# Designing a minibinder for a CsbD-like protein

The target is a CsbD-like protein from Comamonadaceae.

Target sequence: MNKHQITGAVKNLAGKVQQEAGKLVGNKAQEAKGIHKQVAGKAEKRLGDAKETAKDAKDALKEAELQR

Starting binder sequence: SPEYSEEEKAELKALLREIVLTAKEKLRERMKGLSPEKQREIREAFRTRFVEILRKRRDNFPEFADVIDVAIEEVAAD

Co-folded model of the target and the binder:
């Protein structure tokens, strides 16, 4: 996993914890902040996934060129 | 191979720990004025639910077990 995948996954977990804490104490603002943090963490992980895909495509293209 | 530094790992540990500490503070405020039995019930619900969430993620991401364990330890602490 790359840096963005790692950070995104942990931030998503932090947001889940914050959302559940808000639910438990009846604090809608804290729950909403937790949801926003989950979305931000997921977006960062998706950025890491896209970077990994782009790297795999670049490596495949480079290998194809060497086989010419 | 490692994708992140010990400094970045420490930041993630601090993030999760701070979220749990904030939740415990808010829980303490919510329990103010409740009976001792009700306070115990709410503390058990918190511990059970949050350990479940954290352990499930730990099982899915074992490379972050040490980061997640910081949060589990904080949930278990009074």
């Amino acid at each position: 996993m790359n840096k963005h995948q790692i950070t995104g996954a942990v931030k998503n977990l932090a947001g889940k914890v914050q959302q559940e804490a808000g639910k438990l104490v009846g604090n809608k603002a804290q729950e909403a902040k937790g949801i926003h943090k989950q979305v931000a963490g997921k977006a960062e992980k998706r950025l890491g996934d896209a970077k990994e895909t782009a790297k795999d495509a670049k490596d495949a293209l480079k290998e194809a060129e060497l086989q010419r | 191979s490692p994708e992140y530094s010990e400094e970045e790992k420490a930041e993630l540990k601090a993030l999760l720990r701070e979220i749990v500490l904030t939740a415990k503070e808010k829980l303490r405020e919510r329990m103010k004025g409740l009976s001792p039995e009700k306070q115990r019930e709410i503390r058990e619900a918190f511990r059970t639910r949050f350990v479940e969430i954290l352990r499930k993620r730990r099982d899915n991401f074992p490379e972050f077990a040490d980061v997640i364990d910081v949060a589990i330890e904080e949930v278990a602490a009074d």

Every structure and outcome here is computed, with a prediction of the interface judging each design in place of an experiment.

## The central helical face

What does I19T/F50M/R57Y do to the starting binder, where I19 touches target V17 and Q18, F50 meets target V17, E20 and A21, and R57 contacts target L13 and hydrogen-bonds to target N12?

The design comes out far ahead in the prediction and becomes the baseline. T19 now touches target A14 and V17, M50 stays against target V17 and E20, and Y57 keeps the arginine's interactions. Tyrosine may suit the nonpolar target L13 better while still offering a hydrogen bond, but the gain cannot be assigned to any one substitution.

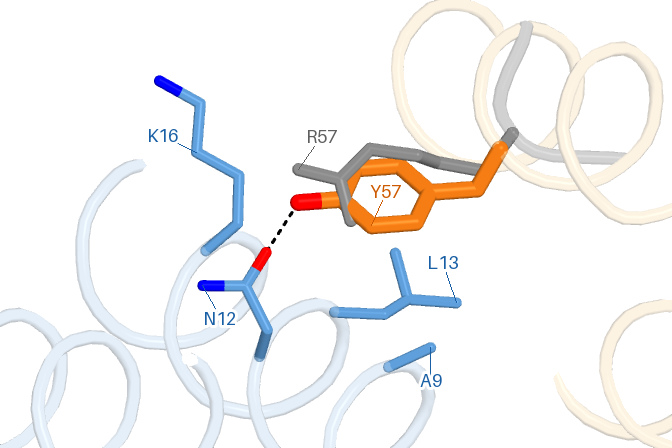
R57Y near target A9, N12, L13 and K16, with the old side chain gray, the new one orange and target residues blue. In every panel, a dashed line is a polar contact in that particular model; a bond that most other predictions lack is treated as absent in the text.

Binder T19 lies against target A14 and V17, L27 touches target V25, and A45 grazes target L24. How does T19H/L27F/A45K fare?

It is predicted to bind much more weakly. H19 gives up target V17 and hydrogen-bonds to target K37, F27 adds target L24, and K45 remains peripheral. A bulky polar ring may fit poorly where threonine sat, though the other substitutions could contribute.

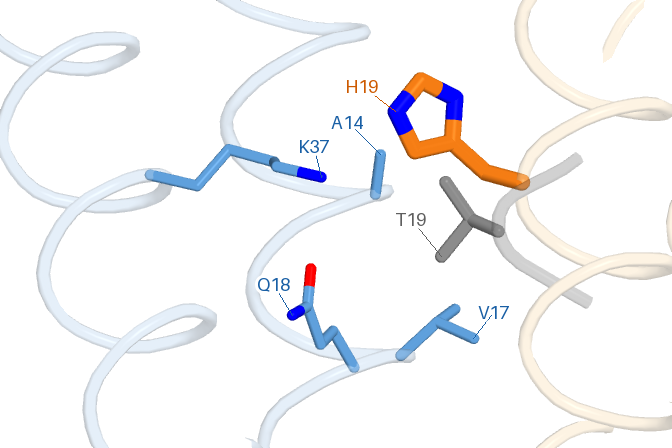
T19H beside target A14, V17, Q18 and K37.

What follows from E3L/L16W/F46R, given that binder E3 touches target N2, L16 sits among target V10, L13 and A14, and F46 covers target L24?

Binding is far less likely, by the model, which cannot place the binder reliably. There are thus no new contacts to interpret. Tryptophan plausibly overfills the leucine's space, and arginine is a doubtful partner for a nonpolar patch.

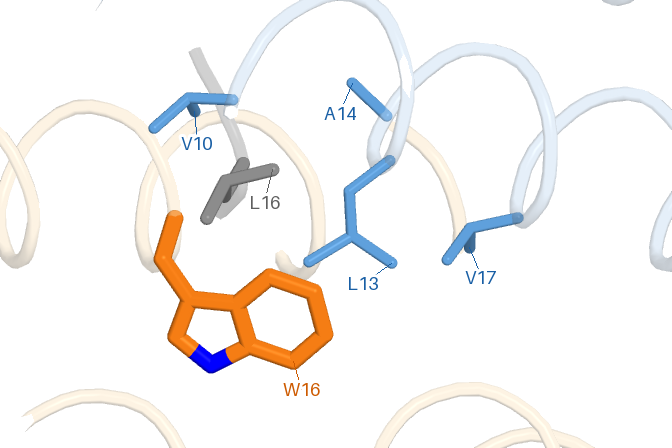
L16W among target V10, L13, A14 and V17.

## The second helix and the loop after it

Binder R55 has no consistent target partner, Y57 engages target N12 and L13, and F64 reaches from a loop to target M1, I6, A9 and V10. What is the effect of R55E/Y57L/F64Y?

This design falls far behind the baseline in the prediction, and no dependable complex emerges. Losing the ring at 57, adding a hydroxyl at 64 or reversing the charge at 55 could each be responsible.

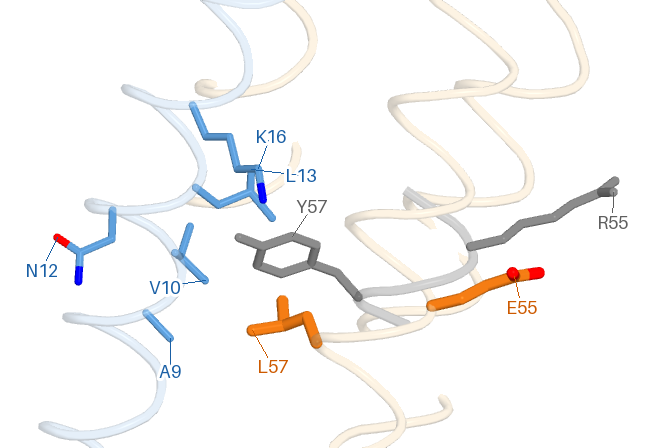
Y57L and R55E, shown with target A9, V10, N12, L13 and K16.

Suppose the substitutions are R49L/F64Y, altering the same loop residue and an arginine that forms a salt bridge with target E20 close to the like charge of target K16. What happens?

The pair is predicted to diminish binding sharply. L49 touches target E20 without a salt bridge, and Y64 keeps target M1 and I6 but loses A9 and V10. Both the missing charge pair and a hydroxyl on a nonpolar surface are likely costs.

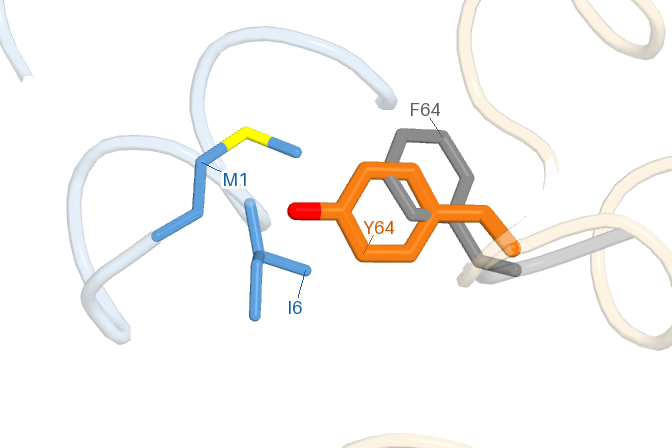
F64Y near target M1 and I6, with the old binder superimposed on the new pose.

How does E3V/Y57F/F64V compare, replacing the binder's partners for target N2, for target N12 and L13, and for the patch around target I6, respectively?

It is about level with the baseline by the score, and is not carried forward. V3 still touches target N2, F57 meets target A9 and L13 without the hydrogen bond, and V64 touches target I6 and V10. Unless the effects offset one another, that hydrogen bond is dispensable and position 64 accepts a smaller nonpolar residue.

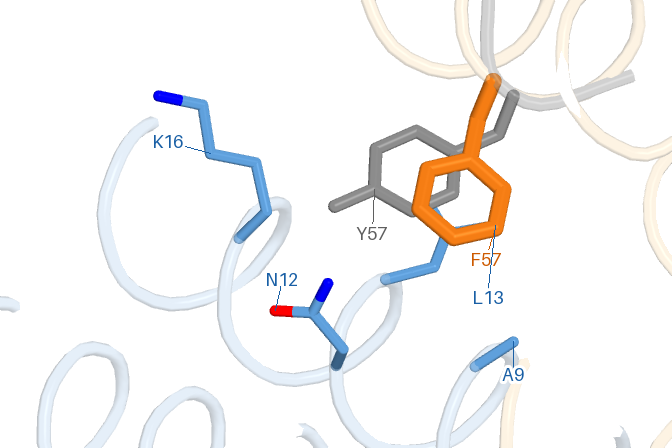
Y57F beside target A9, N12, L13 and K16.

## Along the first helix and its neighbors

Binder A23 brushes target A21 and Q30, K26 rests against target Q30, and E29 makes no lasting target contact. Where does A23L/K26A/E29A land?

It comes out behind in the prediction. L23 reaches target V17, Q18, A21 and Q30, A26 only skims target N27 and Q30, and A29 remains unengaged. Binder T19 loses target V17, so the leucine may displace a useful contact, though removing the lysine could also matter.

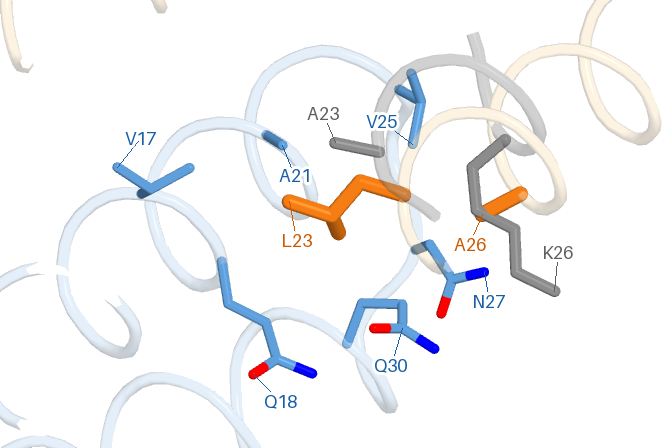
A23L and K26A with target V17, Q18, A21, V25, N27 and Q30.

What about A23R/F46L, which enlarges that lightly engaged alanine and trims the binder's ring over target L24?

The result is far inferior by the score. R23 touches target V17 and hydrogen-bonds to target Q18, but approaches the positive target K37, while L46 keeps target L24. The binder shifts, and its E8 loses a salt bridge to target K3. Bulk and repulsion at 23 may drive that movement.

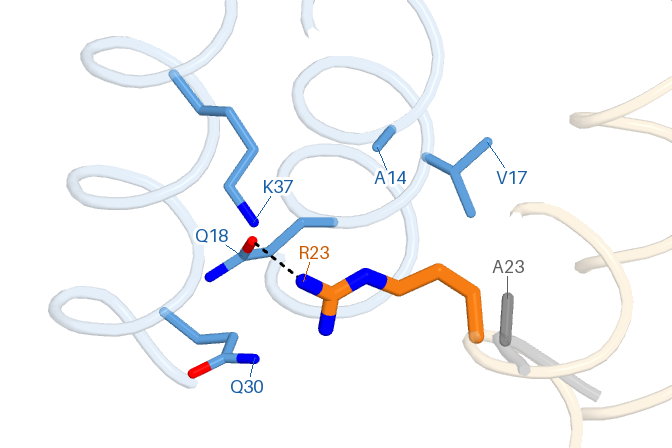
A23R near target V17, Q18, Q30 and K37, with the old binder overlaid on the new pose.

Binder E3 contacts target N2, and L16 nestles against target V10, L13 and A14. What does E3D/L16F bring?

Predicted binding is much weaker. D3 has no regular target partner, F16 loses target A14, and the salt bridge from binder E8 to target K3 disappears. Together with the tryptophan design, this suggests that an aromatic ring fits position 16 less well than leucine.

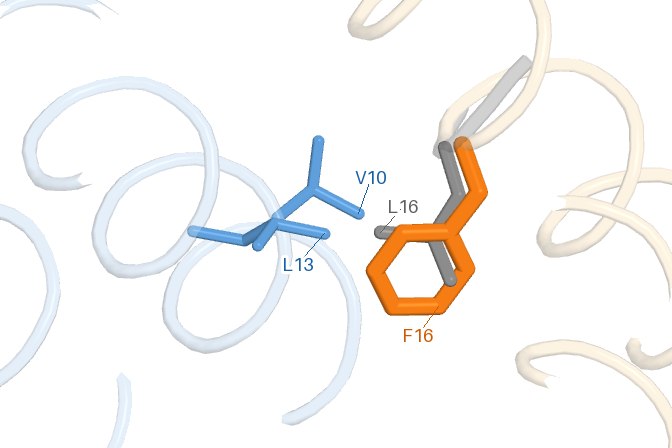
L16F against target V10 and L13, with the old binder superimposed on the new pose.

What happens with L12S/M50Y, when binder L12 lies on target T7 and V10, and M50 on target V17 and E20?

By the model, this design is far less likely to bind. S12 keeps only target V10, while Y50 hydrogen-bonds to the backbone of target V17 and A21. Those bonds apparently cannot repay the lost nonpolar cover at 12, or the tyrosine carries a cost of its own.

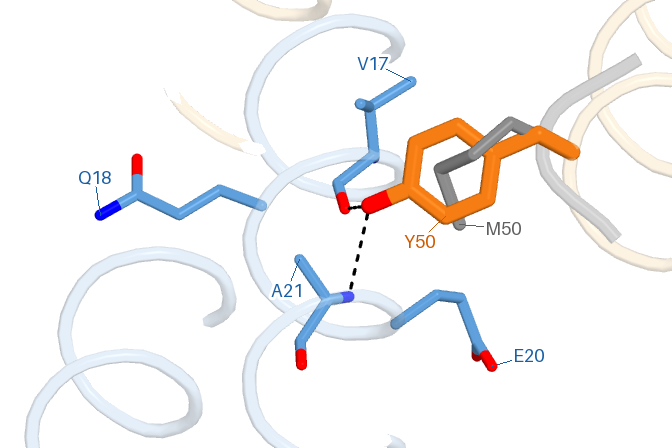
M50Y beside target V17, Q18, E20 and A21.

## The ends of the interface

How do E3D and F46L behave together as E3D/F46L, changing only the binder residues that touch target N2 and L24?

The prediction is essentially unchanged, and the baseline stays. D3 makes only glancing contact with target M1, N2 and K3, and L46 touches target A21 and L24. Both substitutions seem tolerated, which points to A23R and L16F as the main liabilities in the earlier pairs.

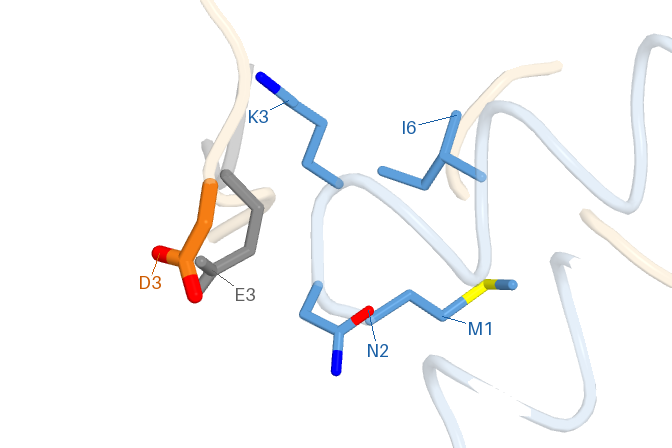
E3D near target M1, N2, K3 and I6.

Binder E3 meets target N2, E8 forms a salt bridge with target K3, and L15 touches target K11 and A14. What does E3N/E8W/L15W do?

It is predicted to diminish binding. N3 disengages, W8 lies against target K3 and I6 with no charge pairing, and W15 trades target A14 for V10, which binder L16 loses. The large rings probably fail to make up for the salt bridge and the leucines' fit.

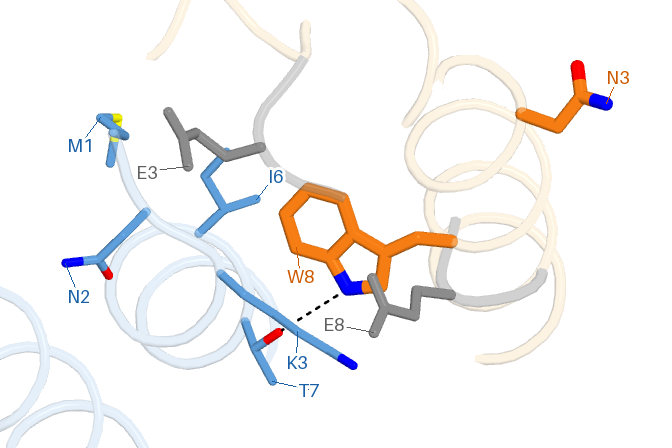
E8W and E3N with target M1, N2, K3, I6 and T7.

What about E8D/T22E, which shortens the binder's salt-bridge partner for target K3 and charges a threonine that has no persistent target contact?

This design is predicted to bind more tightly and becomes the baseline. D8 preserves the salt bridge, and E22 still has no settled partner. Elsewhere, binder Y57 takes over from I53 against target K16. The contacts do not clearly explain the gain, which could come from either substitution.

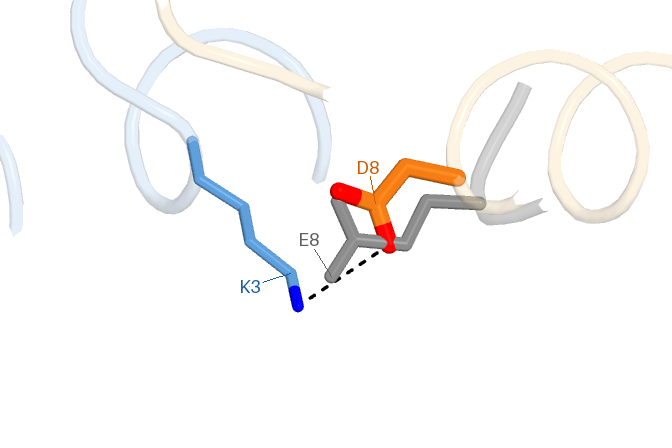
E8D beside target K3.

## The nonpolar stripe and its borders

Binder Y4 rests on target I6, L15 on target K11 and A14, and T19 on target A14 and V17. How does Y4R/L15F/T19M compare with the new baseline?

It trails by a wide margin in the prediction. R4 leaves target I6 and sits near the like charge of target K3, F15 exchanges target K11 for V10, and M19 keeps the threonine's partners. Binder L12 and L16 also lose contacts, so repulsion and disturbed packing are both plausible causes.

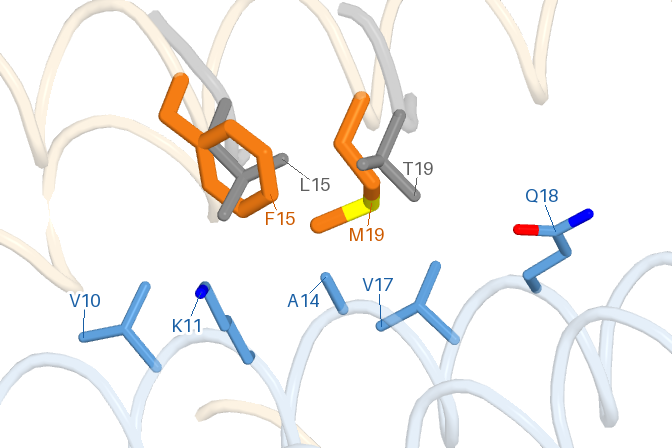
T19M and L15F with target V10, K11, A14, V17 and Q18.

What results from T19I/R49L/I53E, given that binder T19 touches target A14 and V17, R49 pairs with target E20, and I53 leans on that same glutamate?

The model finds binding far less likely and gives no trustworthy arrangement of the chains. Removing a positive charge and adding a negative one beside target E20 probably turns attraction into repulsion. The part played by restoring I19 cannot be separated out.

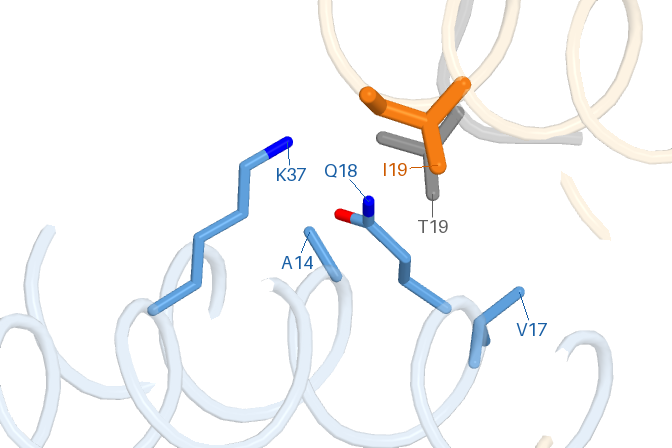
T19I near target A14, V17, Q18 and K37, with the variant overlaid on the earlier design's pose.

Binder Y4 and F46 cover target I6 and L24, respectively. What is the effect of Y4H/F46L?

By the score, the design is greatly inferior. H4 still touches target I6, and L46 meets target A21 and L24, so the contacts offer little explanation. Since F46L seemed tolerated on the previous baseline, suspicion falls on the smaller, more polar histidine.

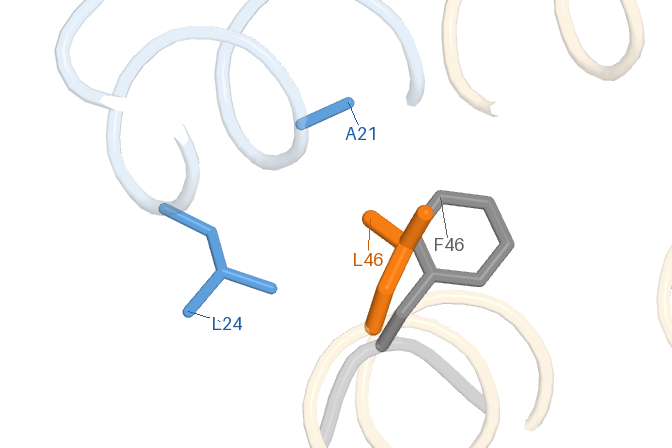
F46L beside target A21 and L24.

How does L15Q/L54S fare, replacing binder leucines that touch target K11 and A14, and target L13, respectively?

It is predicted to bind far more weakly. Neither Q15 nor S54 stays in contact with the target, and binder L16 and M50 lose target V10 and A21, respectively. Polar side chains presumably gain little from burial here, loosening the surrounding packing.

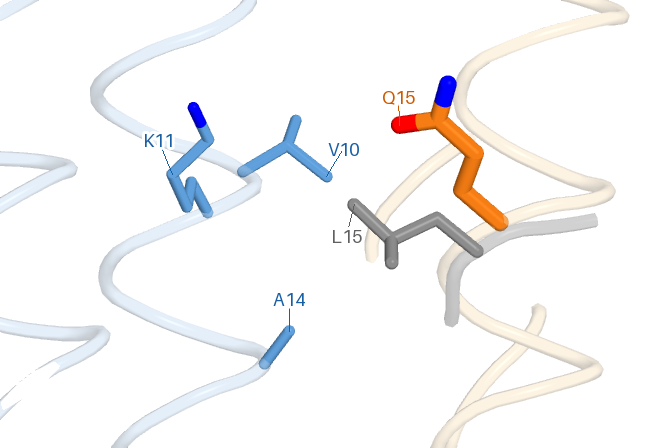
L15Q near target V10, K11 and A14.

## What the target wants from a binder

The best design overall carries E8D/I19T/T22E/F50M/R57Y. It comes out far ahead of the start in the prediction, with a confidently modelled interface.

Final binder sequence: SPEYSEEDKAELKALLRETVLEAKEKLRERMKGLSPEKQREIREAFRTRMVEILRKYRDNFPEFADVIDVAIEEVAAD

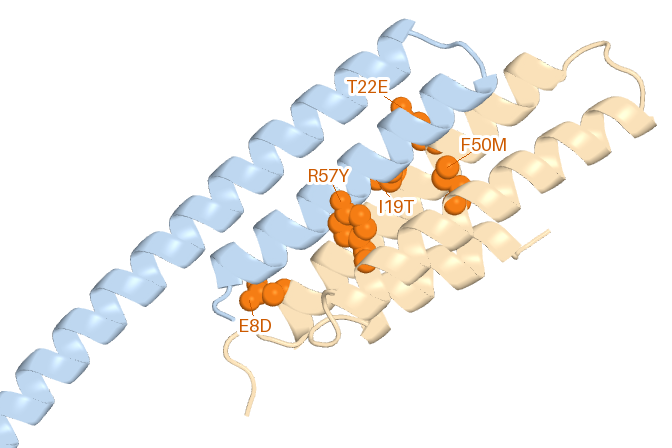
The whole final complex, with the target pale blue, the binder pale orange and side chains that differ from the start as orange spheres.

The predictions favor closely fitting nonpolar cover for the target stripe of I6, V10, L13, A14, V17, A21 and L24. In the binder, that means keeping leucines at 12, 15, 16 and 54, tyrosine at 4, and the combination of T19, M50 and Y57. Phenylalanine at 57, valine at 64 and leucine at 46 appear tolerable, as does some variation at 3.

Along the borders, the predictions favor complementary charges: an acidic residue at binder position 8 for target K3, best seen as D8 together with E22, and binder R49 for target E20.

They disfavor designs with aromatic rings at binder positions 15 or 16, bulkier residues at 19 or 23, polar replacements for the interface leucines, tyrosine at 64, or new like charges near target K3, E20 or K37. Because the substitutions come in groups, each of these preferences is an inference.